Side chains at the interface of a minibinder and inosose dehydratase

The target is a bacterial inosose dehydratase: MLKSNINSLNIGCAAWGWREVEIPEYFHWIANQGIRSVEVNAHPQAPKHLLHDGDDQAVSKIADWAKEAGVDIICIAGRNNFTLSDANELETEIKRVERFVDSAEKLGAKFVRLLSGDHRNDYILPDVFPLLHYAFNKIGDYAEEQGIQITIENHGGPTATGQRVARMMEGIKSPAVGINYDPANFLNQGTDPLMALRYILPWVNYSHWKDVQWVNGSPQFCAFGEGEIVWEPIIKELLNAGYQGYWVVEYEETSDVEQGTKESLNNLSQVLQKFAVV

The starting design is a minibinder of 92 residues: MFEEALVVFFDEDGEDVAGVVRSEVSKYTPEEVIDFAEKLAKSEGAAKMDVLFLDEDGNILLFVVVEDGEVEEKDEEEVSEDVREILRRYLQ

Structure prediction before any mutation:
Amino acid sequence: MLKSNINSLNIGCAAWGWREVEIPEYFHWIANQGIRSVEVNAHPQAPKHLLHDGDDQAVSKIADWAKEAGVDIICIAGRNNFTLSDANELETEIKRVERFVDSAEKLGAKFVRLLSGDHRNDYILPDVFPLLHYAFNKIGDYAEEQGIQITIENHGGPTATGQRVARMMEGIKSPAVGINYDPANFLNQGTDPLMALRYILPWVNYSHWKDVQWVNGSPQFCAFGEGEIVWEPIIKELLNAGYQGYWVVEYEETSDVEQGTKESLNNLSQVLQKFAVV
Amino acid sequence: MFEEALVVFFDEDGEDVAGVVRSEVSKYTPEEVIDFAEKLAKSEGAAKMDVLFLDEDGNILLFVVVEDGEVEEKDEEEVSEDVREILRRYLQ
Repeated sequence: MLKSNINSLNIGCAAWGWREVEIPEYFHWIANQGIRSVEVNAHPQAPKHLLHDGDDQAVSKIADWAKEAGVDIICIAGRNNFTLSDANELETEIKRVERFVDSAEKLGAKFVRLLSGDHRNDYILPDVFPLLHYAFNKIGDYAEEQGIQITIENHGGPTATGQRVARMMEGIKSPAVGINYDPANFLNQGTDPLMALRYILPWVNYSHWKDVQWVNGSPQFCAFGEGEIVWEPIIKELLNAGYQGYWVVEYEETSDVEQGTKESLNNLSQVLQKFAVV
Repeated sequence: MFEEALVVFFDEDGEDVAGVVRSEVSKYTPEEVIDFAEKLAKSEGAAKMDVLFLDEDGNILLFVVVEDGEVEEKDEEEVSEDVREILRRYLQ
């Protein structure tokens, strides 16, 4: 499917669009596309995946299914909220997220994807960055002990712009914490993804790839390569910086996830092929 | 009584604001809030912090300064203008 140069770029598949598909079928389908690297959700809206970290039986089954399908689980895609200003709630959330790290270690995954947390579209709220610094320093130290990296995906609120992500990262001392760069999420927030990348590039350790198109003046996610983002400058910037992480396609709609994922994989492979031959 | 605390972190010199957090504290004693704030301060690399305990209307009911692990209650009049400006933005 891909040339040997492309294979060294570590293409994978994100789990979110597959949240309504049983894991064995999801893994099997991805393997049939020639992709070996997959995520697994740890999310209350993905009950067919991990709901509760620390369930050794569920984790053991997922490991068996990955072996049977011939795929590697590269990341636990978790859901978390570290913008919690109640001390006990924040400590409880940190402890809960440690269970994602435990699951990643047991599954041989090297990454846990997290979010900063819920965000308010309110510019007058107090700065939440000390809460994020505290939480990510704690979870980063825990993950480092397990040989796991944390990768924070930009969404909105505290991570809506490259400047905000950089501000968050400047207060995180753990070397095990980096950024899952999702350029479509930046554009969905009205942020130029390339400019955002230039603020955050030193911390990027993982990446998600989907696209954005405008429908009736509103942004809508779509398959990578089928939207309006100009990809070549962004990909060139990452490659020139020496990025060695995964290139993970993400198609979020469940109803056509097979078609959207296939289009995304094909389009990403074609774009990356251009850079691998040069 | 205390509904919220506004915690203001200062840098190593104790002069510049390095961070701010708003905490919901109605379920906690002042000591528990200060303990949490000290954890945040260590993560920030902060040498000093001001903790303003507020009622539901944003009035300062208790003002505490923490520096080098020493906790000192202060009169409200001792809140710096920089911190008062932060409080005014918070209350909007």

All structures and binding outcomes here are computed predictions, and none comes from an experiment.

The site has two main parts. One is a mostly polar stretch of the target, S85 to E91, where a loop runs into a helix. The other, I124 to N137, is also a loop followed by a helix, and offers the nonpolar surfaces of L125, P126, P130, L131 and Y134. The binder meets them with residues from two strands, a loop and two helices. Each step mutates the parent sequence, meaning the best design so far, and is compared with it.

The first step is Y to S at position 28, in the binder's loop. The tyrosine lies against target D86 and N88 and hydrogen bonds to both, including the backbone of N88. Predicted binding is greatly improved. Serine keeps hydrogen bonds to both residues without the packing. Nearby, binder R22 and E24 gain hydrogen bonds to target S85, and E24 settles against target D86, although binder S43 and E44 lose some contacts. Removing the bulky ring probably lets the neighboring strand and loop seat better. S28 is carried forward.

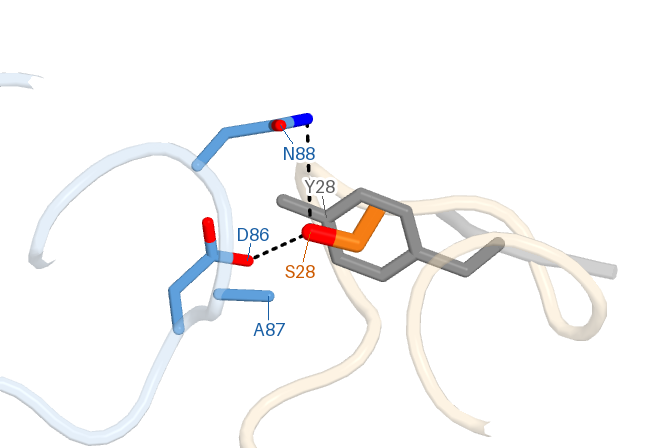
Y to S at position 28, with the old side chain in gray, the new one in orange, and target D86, A87 and N88 in blue. Throughout, dashed lines are the polar contacts of just the one model drawn; the discussion ignores those that don't recur across predictions.

Next comes D to V at position 50, on the binder's third strand, where the aspartate has no lasting contact with the target. The modelled interaction gets weaker. Valine makes none either, yet the contacts just gained by binder R22 and E24 disappear. The effect is presumably indirect, passed through the binder's fold. The parent sequence keeps D50.

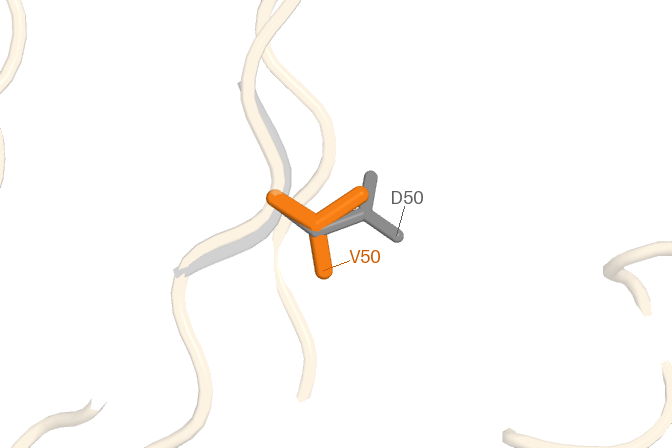
D to V at position 50, with no target residue near enough to be drawn.

The third step is V to A at position 21, on the second strand. This valine rests on target P130 and L131. The mutation is predicted to impair binding. Alanine still reaches P130 but not L131, and the hydrogen bond from binder R22 to target S85 is lost. A lone methyl group likely covers too little of this hydrophobic patch, and valine stays.

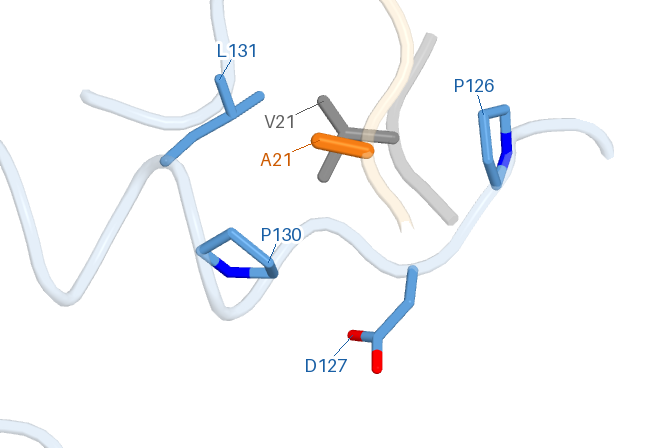
V to A at position 21, beside target P126, D127, P130 and L131.

The fourth step combines S to Y at position 43, in the first helix, with R to N at position 89, in the second. The serine only grazes target H133, Y134, N137 and K173, and the arginine just brushes target L125. The calculation favors the pair. Binder Y43 lies against target Y134 and N137, binder N89 has no stable partner at this stage, and binder V20 picks up target P126. An aromatic ring plausibly fills space that serine leaves open, but neither mutation is tested alone, so the credit cannot be assigned. Both enter the parent sequence.

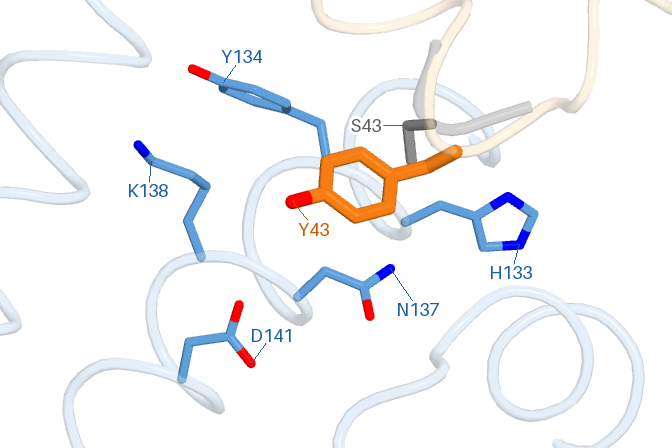
S to Y at position 43, with target H133, Y134, N137, K138 and D141.

Back on the second strand, the next mutation is R to L at position 22, where the arginine now makes only glancing contact with target S85. The modelled interaction gets much stronger. Leucine itself merely skims target S85 and L131, but the whole binder shifts on the site. Binder G19 forms a backbone-to-backbone hydrogen bond with target D127, and binder V20 moves from target P126 to P130 and L131, while binder F36 lets go of target L90 and L131. Replacing a long charged side chain with a compact nonpolar one may allow the strand to fit more closely, so that its neighbors make the new contacts. L22 is kept, and later steps start from this shifted arrangement.

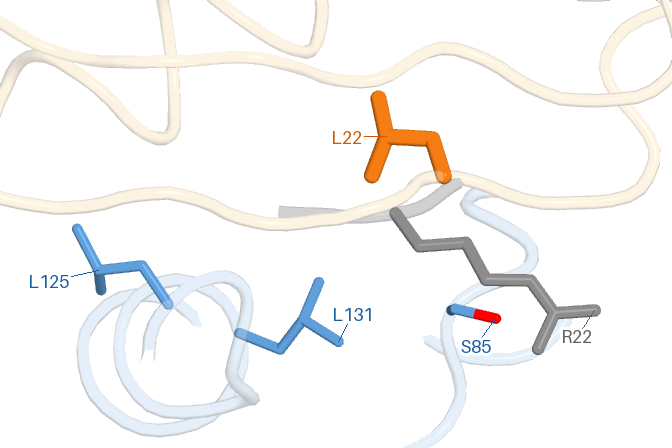
R to L at position 22, near target S85, L125 and L131.

The sixth step is E to H at position 24, in the loop. The glutamate sits against target D86, which puts two negative charges close together. Predicted binding is essentially unchanged. Histidine preserves the packing, removes the like-charge pairing and hydrogen bonds to D86. Perhaps the repulsion costs little to begin with, as can happen where water screens the charges. The parent sequence retains E24.

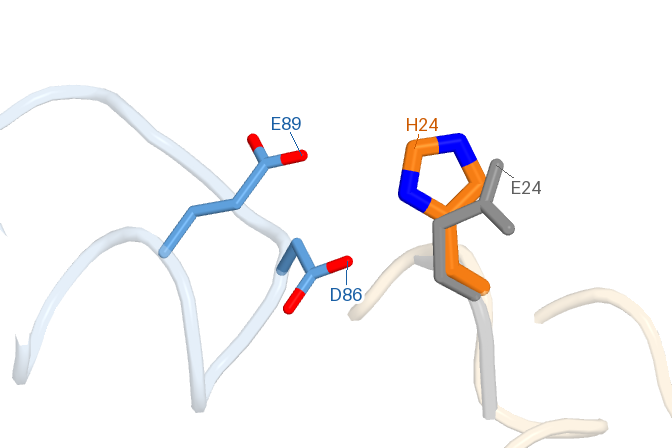
E to H at position 24, with target D86 and E89.

The seventh step is E to Y at position 44, in the first helix, where the glutamate touches target P130 and H133 and hydrogen bonds to the histidine. Predicted binding is sharply reduced. Tyrosine makes the same kinds of contact with the same residues, so the contacts do not explain the result. Its bulk or the loss of the negative charge could be responsible. E44 remains.

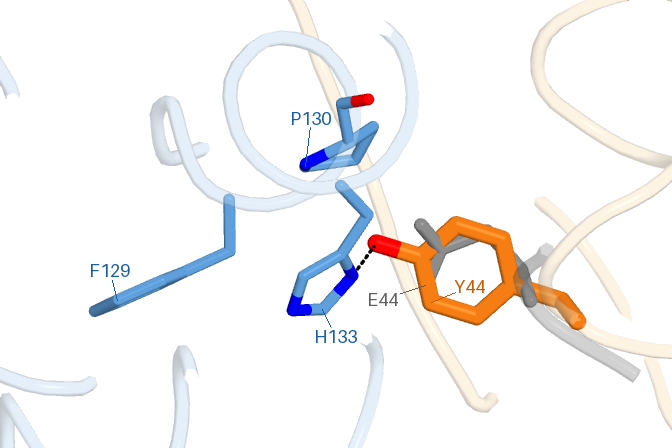
E to Y at position 44, beside target F129, P130 and H133.

Two mutations in the second helix follow together, I to E at position 86 and N to H at position 89. The isoleucine lies on target L125 and P126. The asparagine, in the current parent sequence, touches target I124 and hydrogen bonds to the backbone of target L125. This pair is disfavored by the calculation. Neither new residue holds a contact with the target. Binder L6 also leaves target P126, binder S23 stops packing against target S85, and the backbone bond from binder G19 to target D127 breaks. A carboxylate is probably a poor match for the nonpolar loop, and histidine may not fit where asparagine does, but their effects cannot be separated. Neither is adopted.

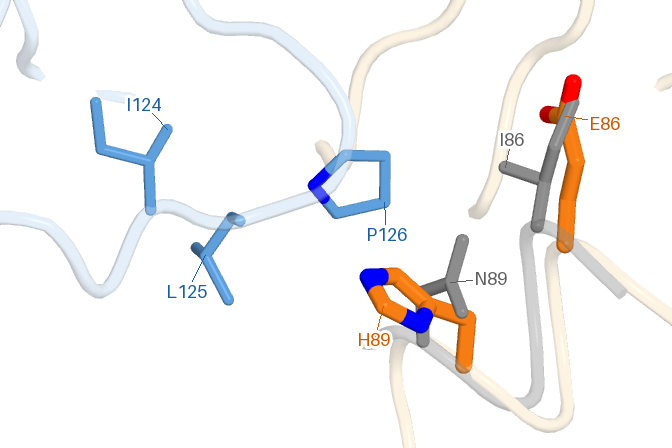
I to E at position 86 and N to H at position 89, with target I124, L125 and P126.

The ninth step is I to R at position 86 alone, again replacing the side chain that covers target L125 and P126. The modelled interaction weakens. Arginine forms a salt bridge with target D127, but the isoleucine's packing is gone, binder L6 and V21 come off target P126, and binder G19 loses its backbone bond to D127. Both variants with a charge here fare worse, which suggests that hydrophobic packing at this position helps hold the adjacent contacts in place. Isoleucine stays.

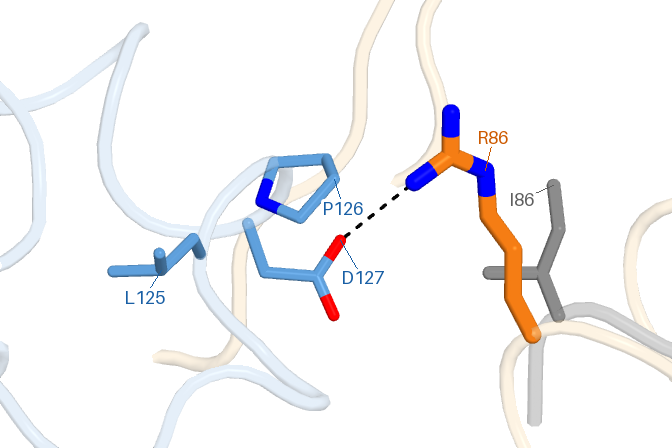
I to R at position 86, near target L125, P126 and D127.

The tenth step is E to R at position 24, reversing the charge of the glutamate that lies against target D86. The calculation finds about the same binding as before. Arginine packs against D86 and forms salt bridges with target D86 and E89, while binder K27 loses its own bridge to D86. The new pairing may largely substitute for the old one. Taken with the histidine variant, this points to a tolerant position, and the parent sequence is left as it is.

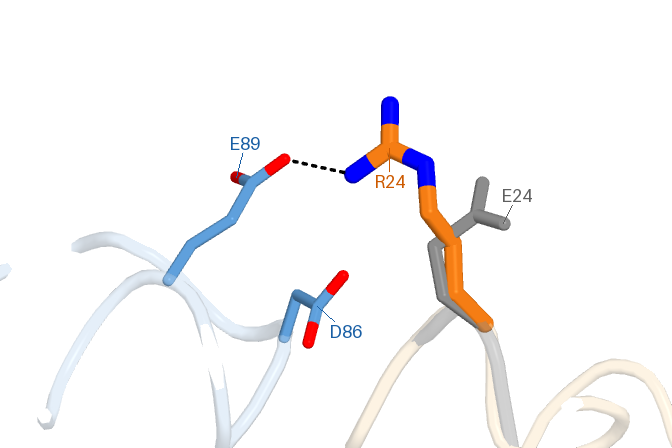
E to R at position 24, with target D86 and E89.

On the first strand, the next mutation is F to D at position 9. The phenylalanine ring rests on target P130. This change is predicted to impair binding severely. Aspartate finds no lasting contact, and the losses spread: binder L6 parts from target P126, binder K27 from target D86, and binder I86 from target L125. Aromatic rings pack well against proline, and a short charged side chain probably can neither replace that surface nor support the binder residues around it. F9 is retained.

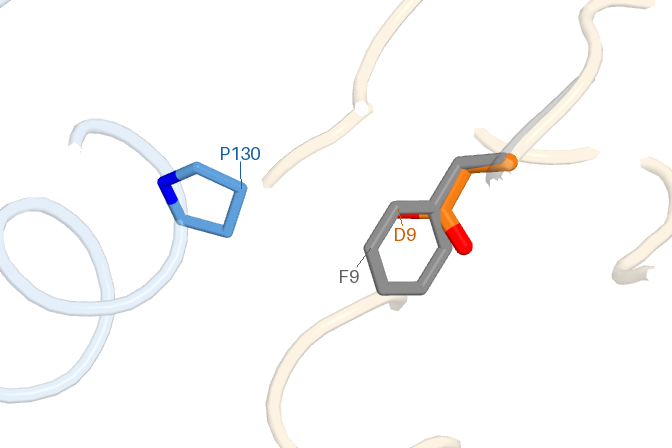
F to D at position 9, beside target P130.

The twelfth step is Y to H at position 90, in the second helix, where the tyrosine leans on target P126. Predicted binding holds roughly level. Histidine touches the same proline, so a smaller ring appears to be enough for this contact. With no clear gain, the parent sequence keeps tyrosine.

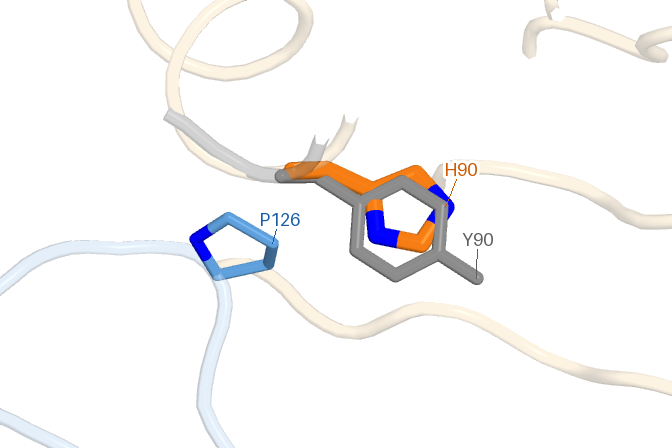
Y to H at position 90, with target P126.

The next step is E to P at position 44, replacing the glutamate that contacts target P130 and hydrogen bonds to target H133. Predicted binding is reduced. Proline keeps neither contact and, lacking a backbone NH, may also disturb the helix. Since tyrosine keeps the contacts and fares worse still, the preference seems to involve glutamate's particular shape or charge. The mutation is not carried forward.

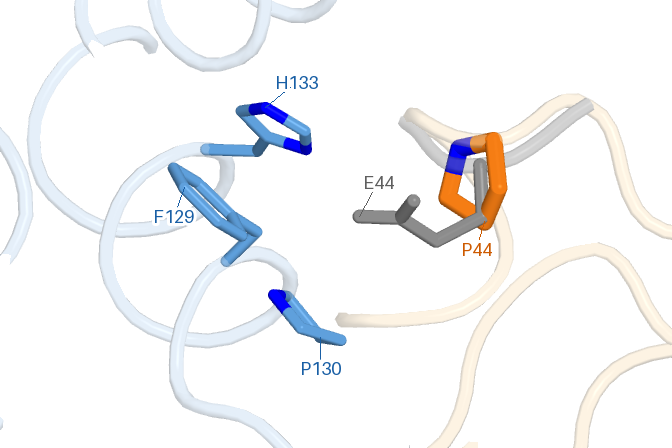
E to P at position 44, near target F129, P130 and H133.

The fourteenth step is F to K at position 36, in the first helix. The phenylalanine touches target A87 and Y134, spanning the two parts of the site. The calculation strongly disfavors the mutation. The variant cannot be placed on the target with confidence, so no contacts can be assigned to the lysine. A flexible, charged side chain is likely a poor substitute for a ring between these nonpolar surfaces. F36 stays.

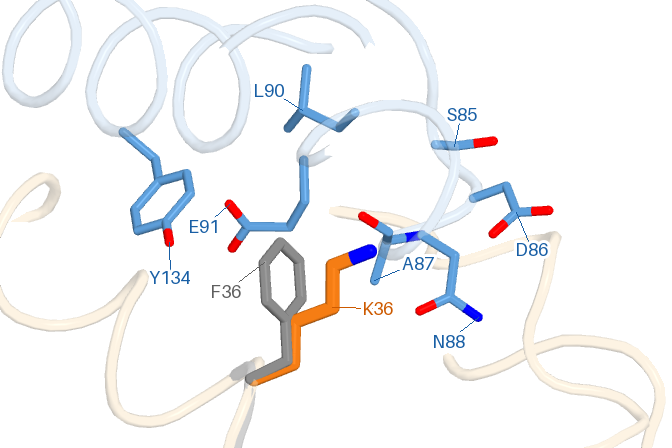
F to K at position 36, with the variant overlaid on the parent's pose, near target S85 to N88, L90, E91 and Y134.

The best design overall is the one from the fifth step. It carries R to L at position 22, Y to S at position 28, S to Y at position 43 and R to N at position 89. Its interface is modelled with confidence, and its predicted binding is far better than that of the starting design.

Its sequence is: MFEEALVVFFDEDGEDVAGVVLSEVSKSTPEEVIDFAEKLAKYEGAAKMDVLFLDEDGNILLFVVVEDGEVEEKDEEEVSEDVREILRNYLQ

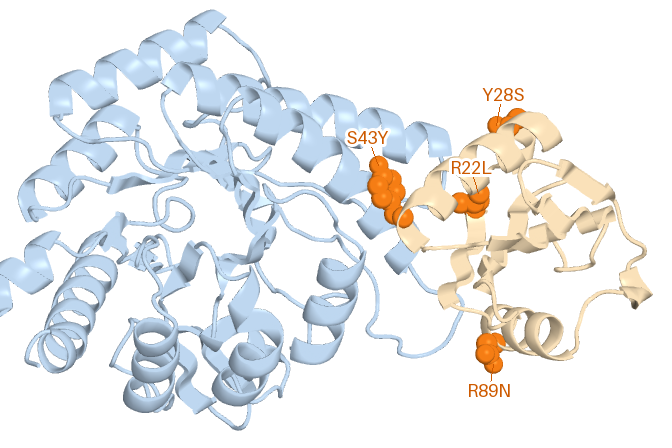
The final complex, with the target in pale blue, the binder in pale orange, and the side chains that differ from the start as orange spheres.

For this target, the predictions favor a binder that covers P126, P130 and Y134 with hydrophobic side chains. That means aromatic rings at binder positions 9 and 36, valine over alanine at 21, and isoleucine at 86, supported by binder L6, V20 and L40. Either tyrosine or histidine serves at 90. Glutamate is preferred at 44, facing target H133, and tyrosine at 43 and asparagine at 89 are favored as a pair. A small residue at 28 and leucine at 22 bring the largest predicted gains, apparently by letting their neighbors fit, since neither is a main contact in the final model. Polar contacts complete the interface, with binder G19 bonding to the backbone of target D127, and binder S23 and K27 engaging target S85 and D86.

The predictions argue against charged residues at binder positions 9, 36 and 86, tyrosine or proline at 44, and valine at 50, as well as a return to tyrosine at 28 or arginine at 22. New salt bridges offer no computed advantage here when they displace packing or an existing charge pair.